# A nanobody against the RNA polymerase alpha C-terminal domain

The starting design is a nanobody that lies across a largely helical face of the C-terminal domain of the RNA polymerase alpha chain from Pedobacter. All structures and changes in binding described here come from computation, not measurement.

Target sequence: MEKEDILDIPIEKLGFSSNFRRACDTMNVSTLNDITSVLPEQLINKKGFSYSWLGELSAYLDKKGLLHLLQRP

Starting nanobody: QVQLQESGGGLVQAGGSLRLTCALSERSTRILFLGWFRQPPGKEREFVASLIVVLNYAHYTDSVKGRFTISRDNAENTLYLQMNSLKTEDTAVYYCAAIRIGDNLGDDGINYWGQGTQVTVSS

Predicted starting complex, target first:
Amino acid sequence: MEKEDILDIPIEKLGFSSNFRRACDTMNVSTLNDITSVLPEQLINKKGFSYSWLGELSAYLDKKGLLHLLQRP
Amino acid sequence: QVQLQESGGGLVQAGGSLRLTCALSERSTRILFLGWFRQPPGKEREFVASLIVVLNYAHYTDSVKGRFTISRDNAENTLYLQMNSLKTEDTAVYYCAAIRIGDNLGDDGINYWGQGTQVTVSS
């Protein structure tokens, strides 16, 4: 599986916590690509966003060598 | 471990300015978030401003936009909060906060807190 292919896999299949998945549902994001394609301002203003959620996401992406995808201009 | 120490608080008249400083330990790598929170008298601690490092984005609570500026000096390992046009409602203990990637998250999602510095704005 290519690293970029993981971005289109449904979040529920990636092993995140239930709290994380519930926040994603509230934020209306279903894949990692839905997250990494959104501007930072839009992302942090979504209902359901929290720094706890961002922390779990960041740890996951860091382990995959994909953390840089959050810093899209 | 990230160690945080705030300084620069004090007494200032409304309309004045103050600059808060947060010294980070020299082992502060893999930082996700650096921010400022405050606890007004008799109230719960509330968010003020952050550098969301992993998003390369500065974020402010609405009540301080245009008045407060968060910044970081990586060479000095220091986080700043420039506070201009201060109001009496800005009176609070101000806390520096950090999230480091891979460390255990606290209940509020914050890994590390400083001890706080008092800011008092008189009319």

Residues are numbered sequentially along each chain, not by an antibody scheme.

CDR2 covers a mostly hydrophobic patch. Its V54 and L55 settle among the target's P40, L43, L54, L67 and L70, while I52, Y57 and H59 meet the target's I44, and V53 makes a backbone hydrogen bond to the target's Q71. The binder's F33, S50, I52 and I99 gather around the target's Y51. Farther along, the binder's L32 and I101 rest on the target's S58, R30 forms a salt bridge with the target's D62, and L105 touches the target's S52.

Each variant is compared with the working design, meaning the best one so far.

## CDR1 and CDR3 along the target's Y51 to D62

The first variant carries L105V in CDR3, and predicted binding is unchanged. Leucine rests against the target's S52, whereas the shorter valine makes no lasting contact. That touch appears to be worth little here, and the starting design is kept.

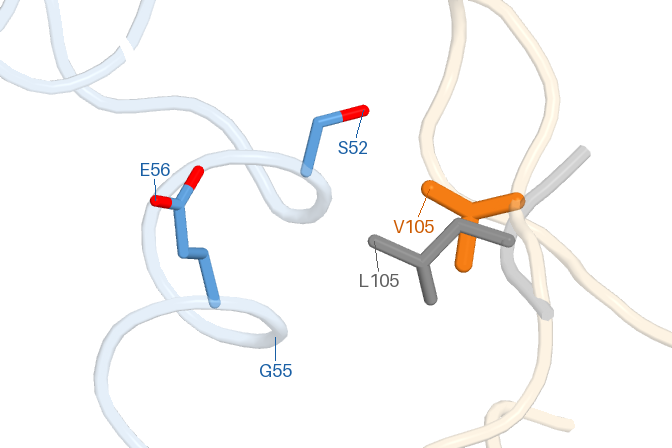
L105V near the target's S52, G55 and E56, with the old side chain in gray, the new one in orange and target residues in blue. In every panel, a dashed line is a polar contact in that particular model; the description keeps to bonds found in a majority of the models.

Combining L32N and F33Y in CDR1 with I101F in CDR3 is computed to be strongly unfavorable. Position 32 trades nonpolar contact with the target's L54 and S58 for a hydrogen bond to S58, and position 33 stays on the target's Y51. F101 spreads beyond the target's S58 and D62 to G55, A59 and L67. Lost hydrophobic cover or crowding by the new ring could be responsible, but this variant cannot separate the three substitutions.

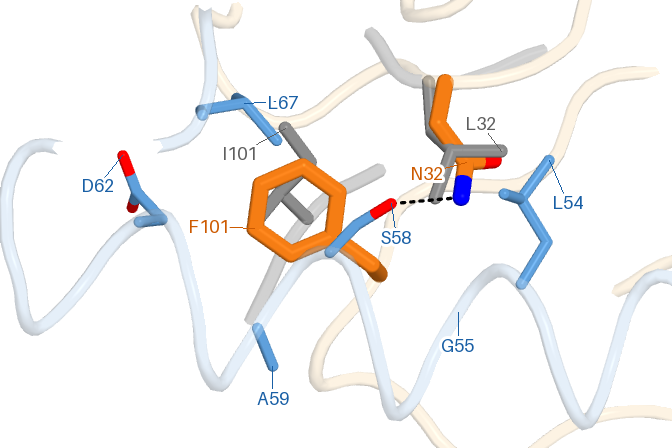
I101F and L32N beside the target's L54, G55, S58, A59, D62 and L67.

## CDR2's hydrophobic patch and the CDR3 rim

Y57R in CDR2 sharply reduces predicted binding. Tyrosine lies across the target's P40, E41 and I44. Arginine keeps P40 and E41 and adds a salt bridge to the latter, but leaves I44, which the binder's L55 now touches. A charge pair near solvent probably cannot repay the loss of a broad, flat ring.

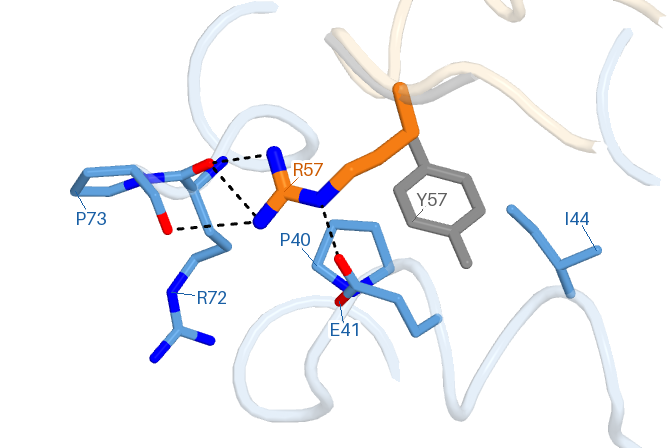
Y57R with the target's P40, E41 and I44.

With T29S in CDR1 and G106E and D108N in CDR3, predicted binding is improved. None of the original residues holds a steady contact. S29 remains uninvolved, and E106 and N108 only graze the target's S52, so the contacts do not explain the gain or assign it to one substitution. All three enter the working design.

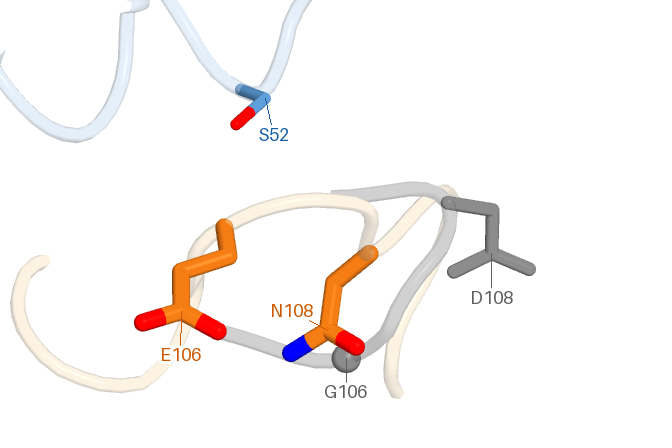
D108N and G106E near the target's S52.

Back in CDR2, L55M is computed to be unfavorable. Leucine nestles among the target's P40, L43, L54 and L70, and methionine reaches all of these plus I44. The wider reach does not help, perhaps because a branched, less flexible side chain fits this hollow at lower cost.

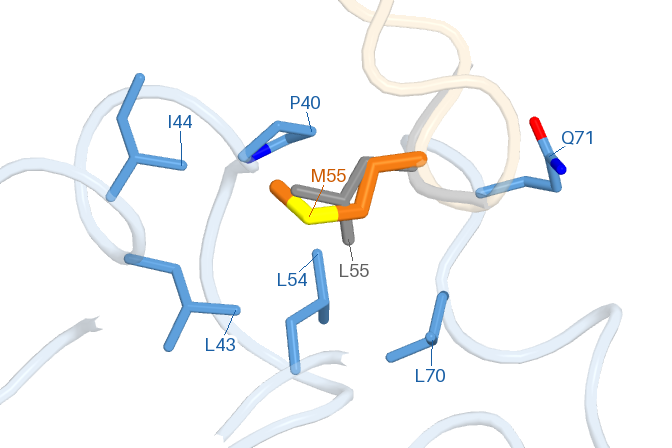
L55M among the target's P40, L43, I44, L54 and L70.

The next variant brings together V54Y and Y57W in CDR2 and N108M in CDR3, and predicted binding falls steeply. In the working design, V54 sits against the target's L54, L67 and L70, Y57 covers P40, E41 and I44, and N108 brushes S52. The variant cannot be placed reliably, so its contacts are unknown. Larger rings may overfill the CDR2 patch.

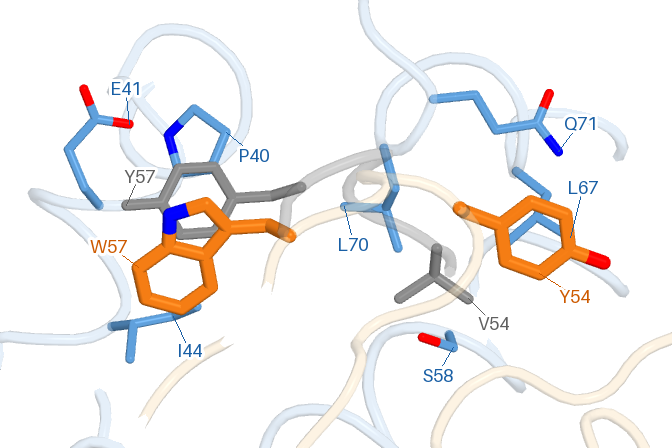
V54Y and Y57W with the target's P40, E41, I44, L67 and L70.

Y57T reduces predicted binding. Threonine retains the target's P40 but gives up E41 and I44. As with arginine, the likely problem is that it cannot cover the surface the tyrosine ring spans.

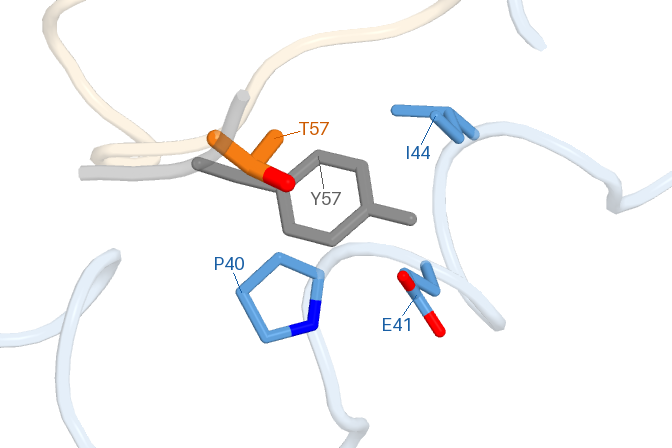
Y57T beside the target's P40, E41 and I44.

Making S50R, L55G and N56R together in CDR2 is computed to be highly unfavorable. Beforehand, the binder's S50 just reaches the target's Y51, L55 fills its hydrophobic hollow, and N56 leans on the target's Q71. No dependable binding arrangement emerges afterward. Glycine would leave the hollow empty, though the two bulky, charged arginines may share the blame.

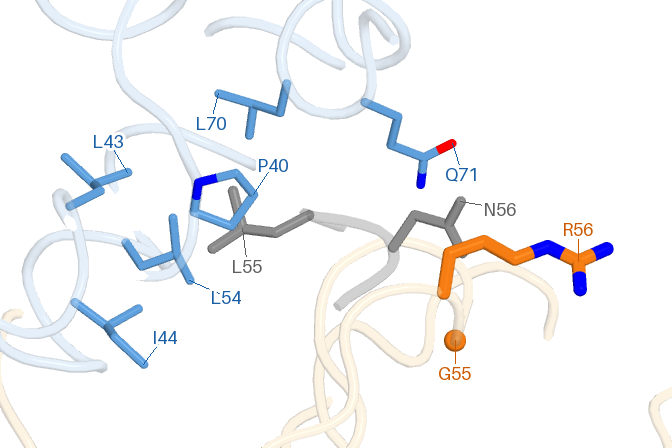
L55G and N56R, overlaid on the earlier design's pose, near the target's P40, L43, L54, L70 and Q71.

## Between the target's I44 and Y51

Predicted binding is reduced by I52L in CDR2. Isoleucine bridges the target's I44 and Y51, while leucine touches only Y51. The two are isomers, which suggests that the position of the branch matters as well as hydrophobicity.

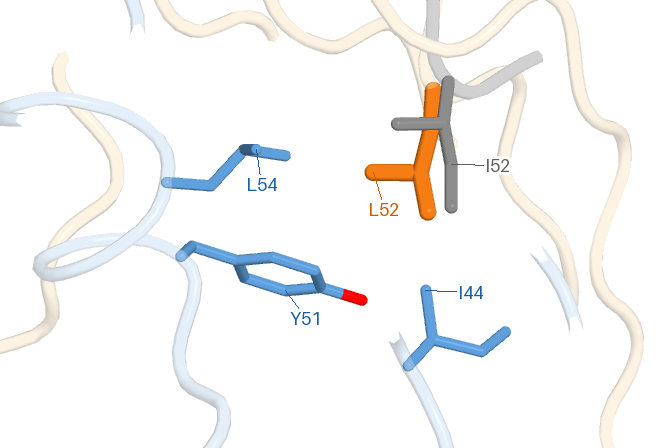
I52L with the target's I44, Y51 and L54.

Pairing I52R with V53I brings a large drop in predicted binding. The original residues supply that same bridge and the backbone hydrogen bond to the target's Q71, and the model finds no trustworthy position for the variant. A long, charged side chain between I44 and Y51 is a plausible cause, but V53I is never tested alone.

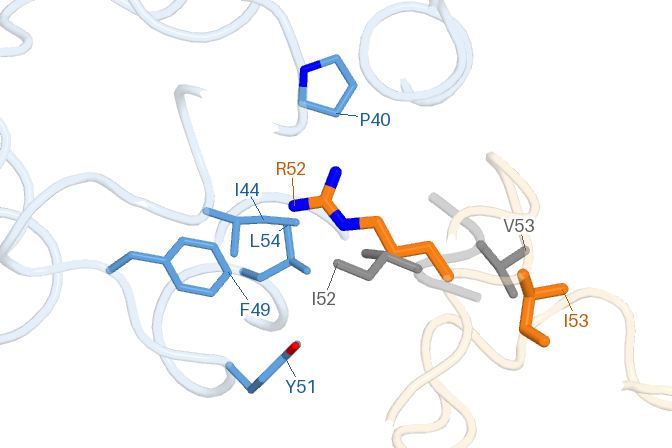
I52R and V53I near the target's I44, F49, Y51 and L54.

L32Y and F33H in CDR1, together with Y57R, are computed to be very unfavorable. The replaced residues contact the target's L54, its Y51 and its P40, E41 and I44 patch, respectively. How the variant sits is uncertain. Y57R already carries a heavy predicted penalty by itself, so little can be concluded about the CDR1 pair.

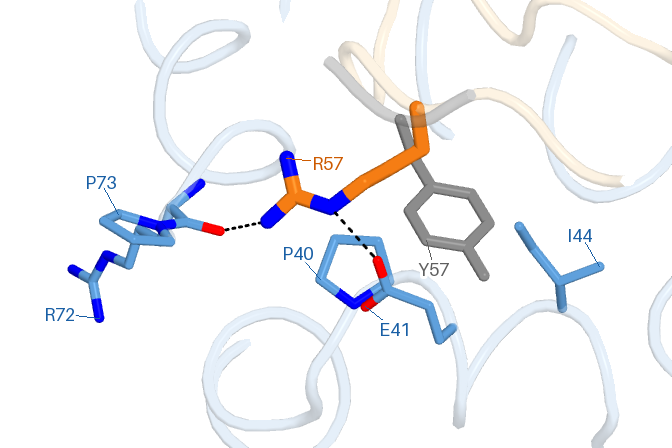
Y57R shown with the target's P40, E41, I44, R72 and P73.

F33Y on its own improves predicted binding and joins the working design. Both rings lie against the target's Y51, so the contacts offer no clear reason. The hydroxyl may suit a partly exposed edge while preserving aromatic packing. In hindsight, L32N or I101F more likely caused the earlier loss that accompanied F33Y, although the background has since changed.

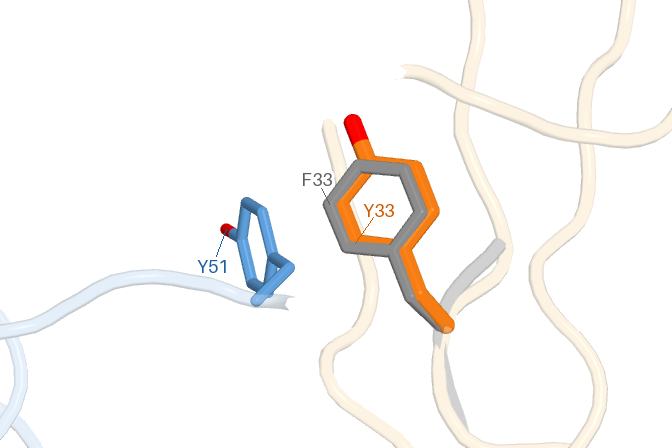
F33Y against the target's Y51.

## Around the target's Y51 and S52, and across CDR2

L105V is tried on this updated design, and predicted binding stays about the same. Leucine now touches the target's Y51 and S52, and valine keeps only S52. The extra reach again seems to matter little, and leucine stays.

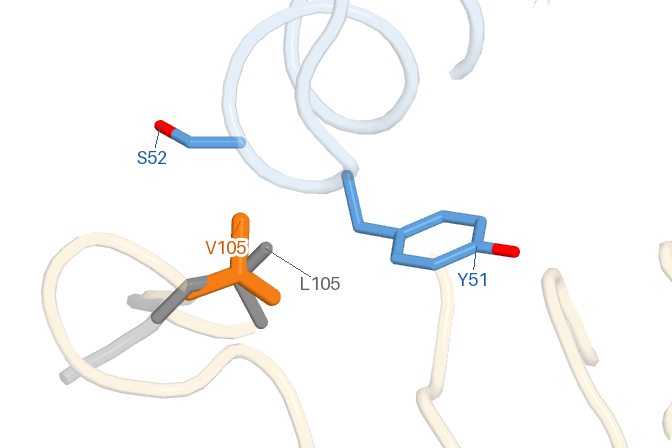
L105V beside the target's Y51 and S52.

Nearby in CDR3, D107G leaves predicted binding essentially unchanged. Neither aspartate nor glycine engages the target steadily, and the substitution is not adopted.

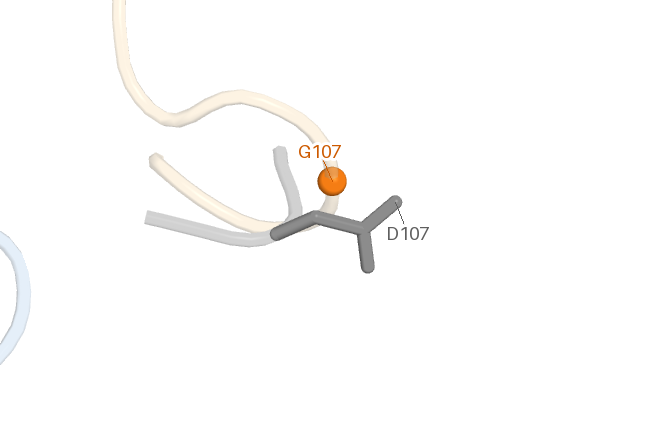
D107G, with no target residue close enough to be drawn.

For Y33V, I52V and Y57K together, predicted binding is greatly reduced. Both valines still touch the target's Y51, but position 52 loses I44. K57 forms a salt bridge with the target's E41 and contacts I44, while abandoning P40. The neighbors change too: the binder's V54 loses the target's L67, and the binder's L55 exchanges L43 for I44. The shares cannot be separated, but once more a salt bridge fails to make up for what looks like thinner packing.

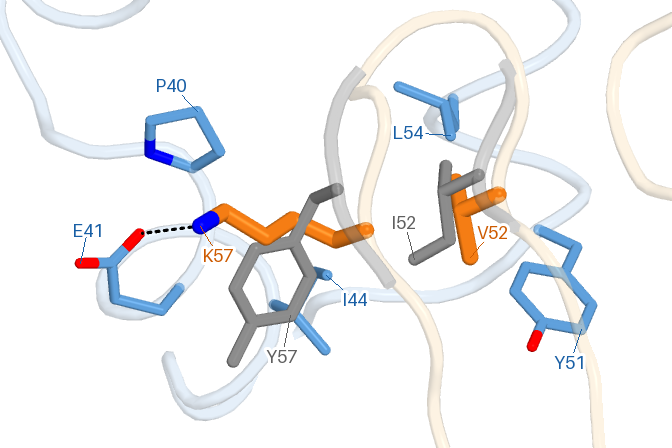
Y57K and I52V with the target's P40, E41, I44, Y51 and L54.

Applying L105V and D107G at once is computed to be favorable. V105 keeps leucine's contacts with the target's Y51 and S52 and adds a backbone hydrogen bond to S52. G107 now hydrogen-bonds, backbone to backbone, with both of those residues. The binder's N108 also moves in, touching the target's S50 and Y51 and bonding to the Y51 backbone.

Each substitution alone is neutral on the same design, so the predicted gain belongs to the pair. A smaller side chain at 105 and glycine's flexibility at 107 probably let the loop approach closely enough to use its main chain. Both are carried forward.

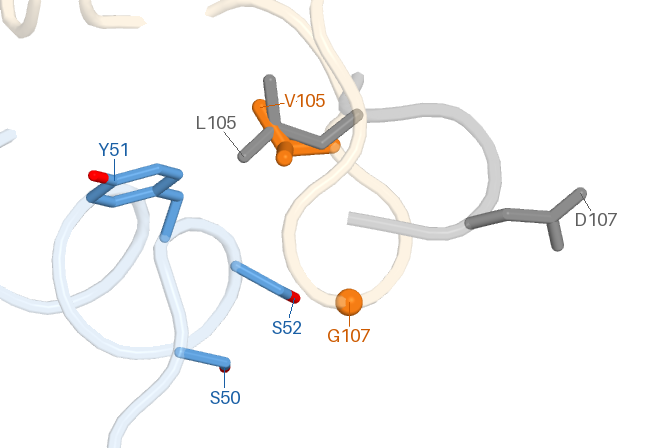
L105V and D107G alongside the target's S50, Y51 and S52.

In CDR2, Y57N reduces predicted binding. Asparagine keeps the target's I44 but loses P40 and E41, and the binder's L55 gains I44 while letting go of P40 and L43. The tyrosine may therefore help seat its neighbor as well as covering the target itself.

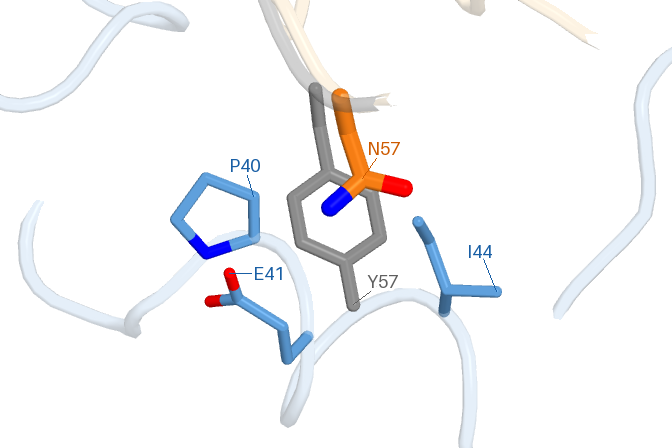
Y57N near the target's P40, E41 and I44.

V54T is also computed to be unfavorable. Valine contacts the target's L54, L67 and L70. Threonine keeps only L67 of these and turns to the target's S58, forming a hydrogen bond. Elsewhere, the binder's L32 gains the target's Y51 and V105 loses it. Since valine and threonine are close in shape, the likely cost is a hydroxyl in a leucine-lined site.

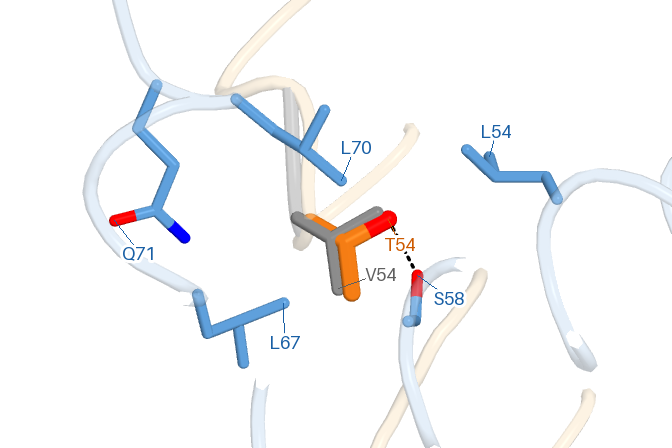
V54T among the target's L54, S58, L67 and L70.

## The whole interface

The best design overall carries T29S, F33Y, L105V, G106E, D107G and D108N. Its predicted binding is greatly improved over the start, and its interface is modelled with confidence.

Final nanobody: QVQLQESGGGLVQAGGSLRLTCALSERSSRILYLGWFRQPPGKEREFVASLIVVLNYAHYTDSVKGRFTISRDNAENTLYLQMNSLKTEDTAVYYCAAIRIGDNVEGNGINYWGQGTQVTVSS

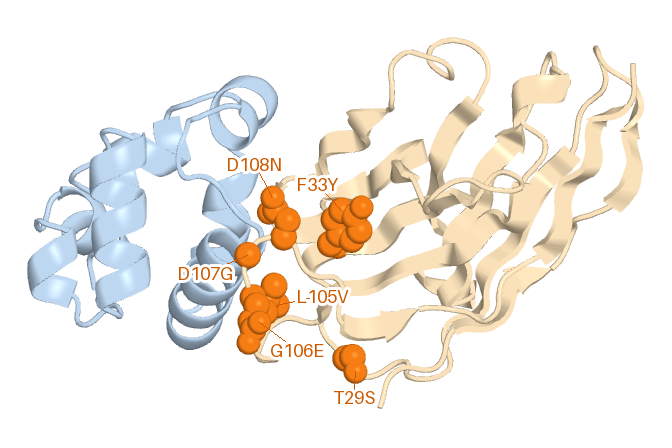
The final complex, with the target in pale blue, the binder in pale orange and side chains that differ from the start as orange spheres.

## What this target wants

The predictions favor a closely fitted, largely nonpolar CDR2: isoleucine at 52 between the target's I44 and Y51, valine at 54 against its leucines, leucine at 55 in the neighboring hollow, and tyrosine at 57 across P40, E41 and I44. Against the target's Y51, they prefer tyrosine to phenylalanine at binder position 33.

In CDR3, they favor V105 and G107 together, with N108 alongside, so that the loop can hydrogen-bond to the target at Y51 and S52. The binder's R30 salt bridge, V53 backbone bond and nonpolar L32, I99 and I101 remain in the final interface, though their individual value is untested.

The computed results argue against trading the ring at 57 for a salt bridge or a small polar residue, putting a hydroxyl at 54, or assuming that similar hydrophobic residues are interchangeable at 52 and 55. Variants that bring bulky or charged residues into CDR2 alongside other changes also fare poorly, though the individual causes are less certain.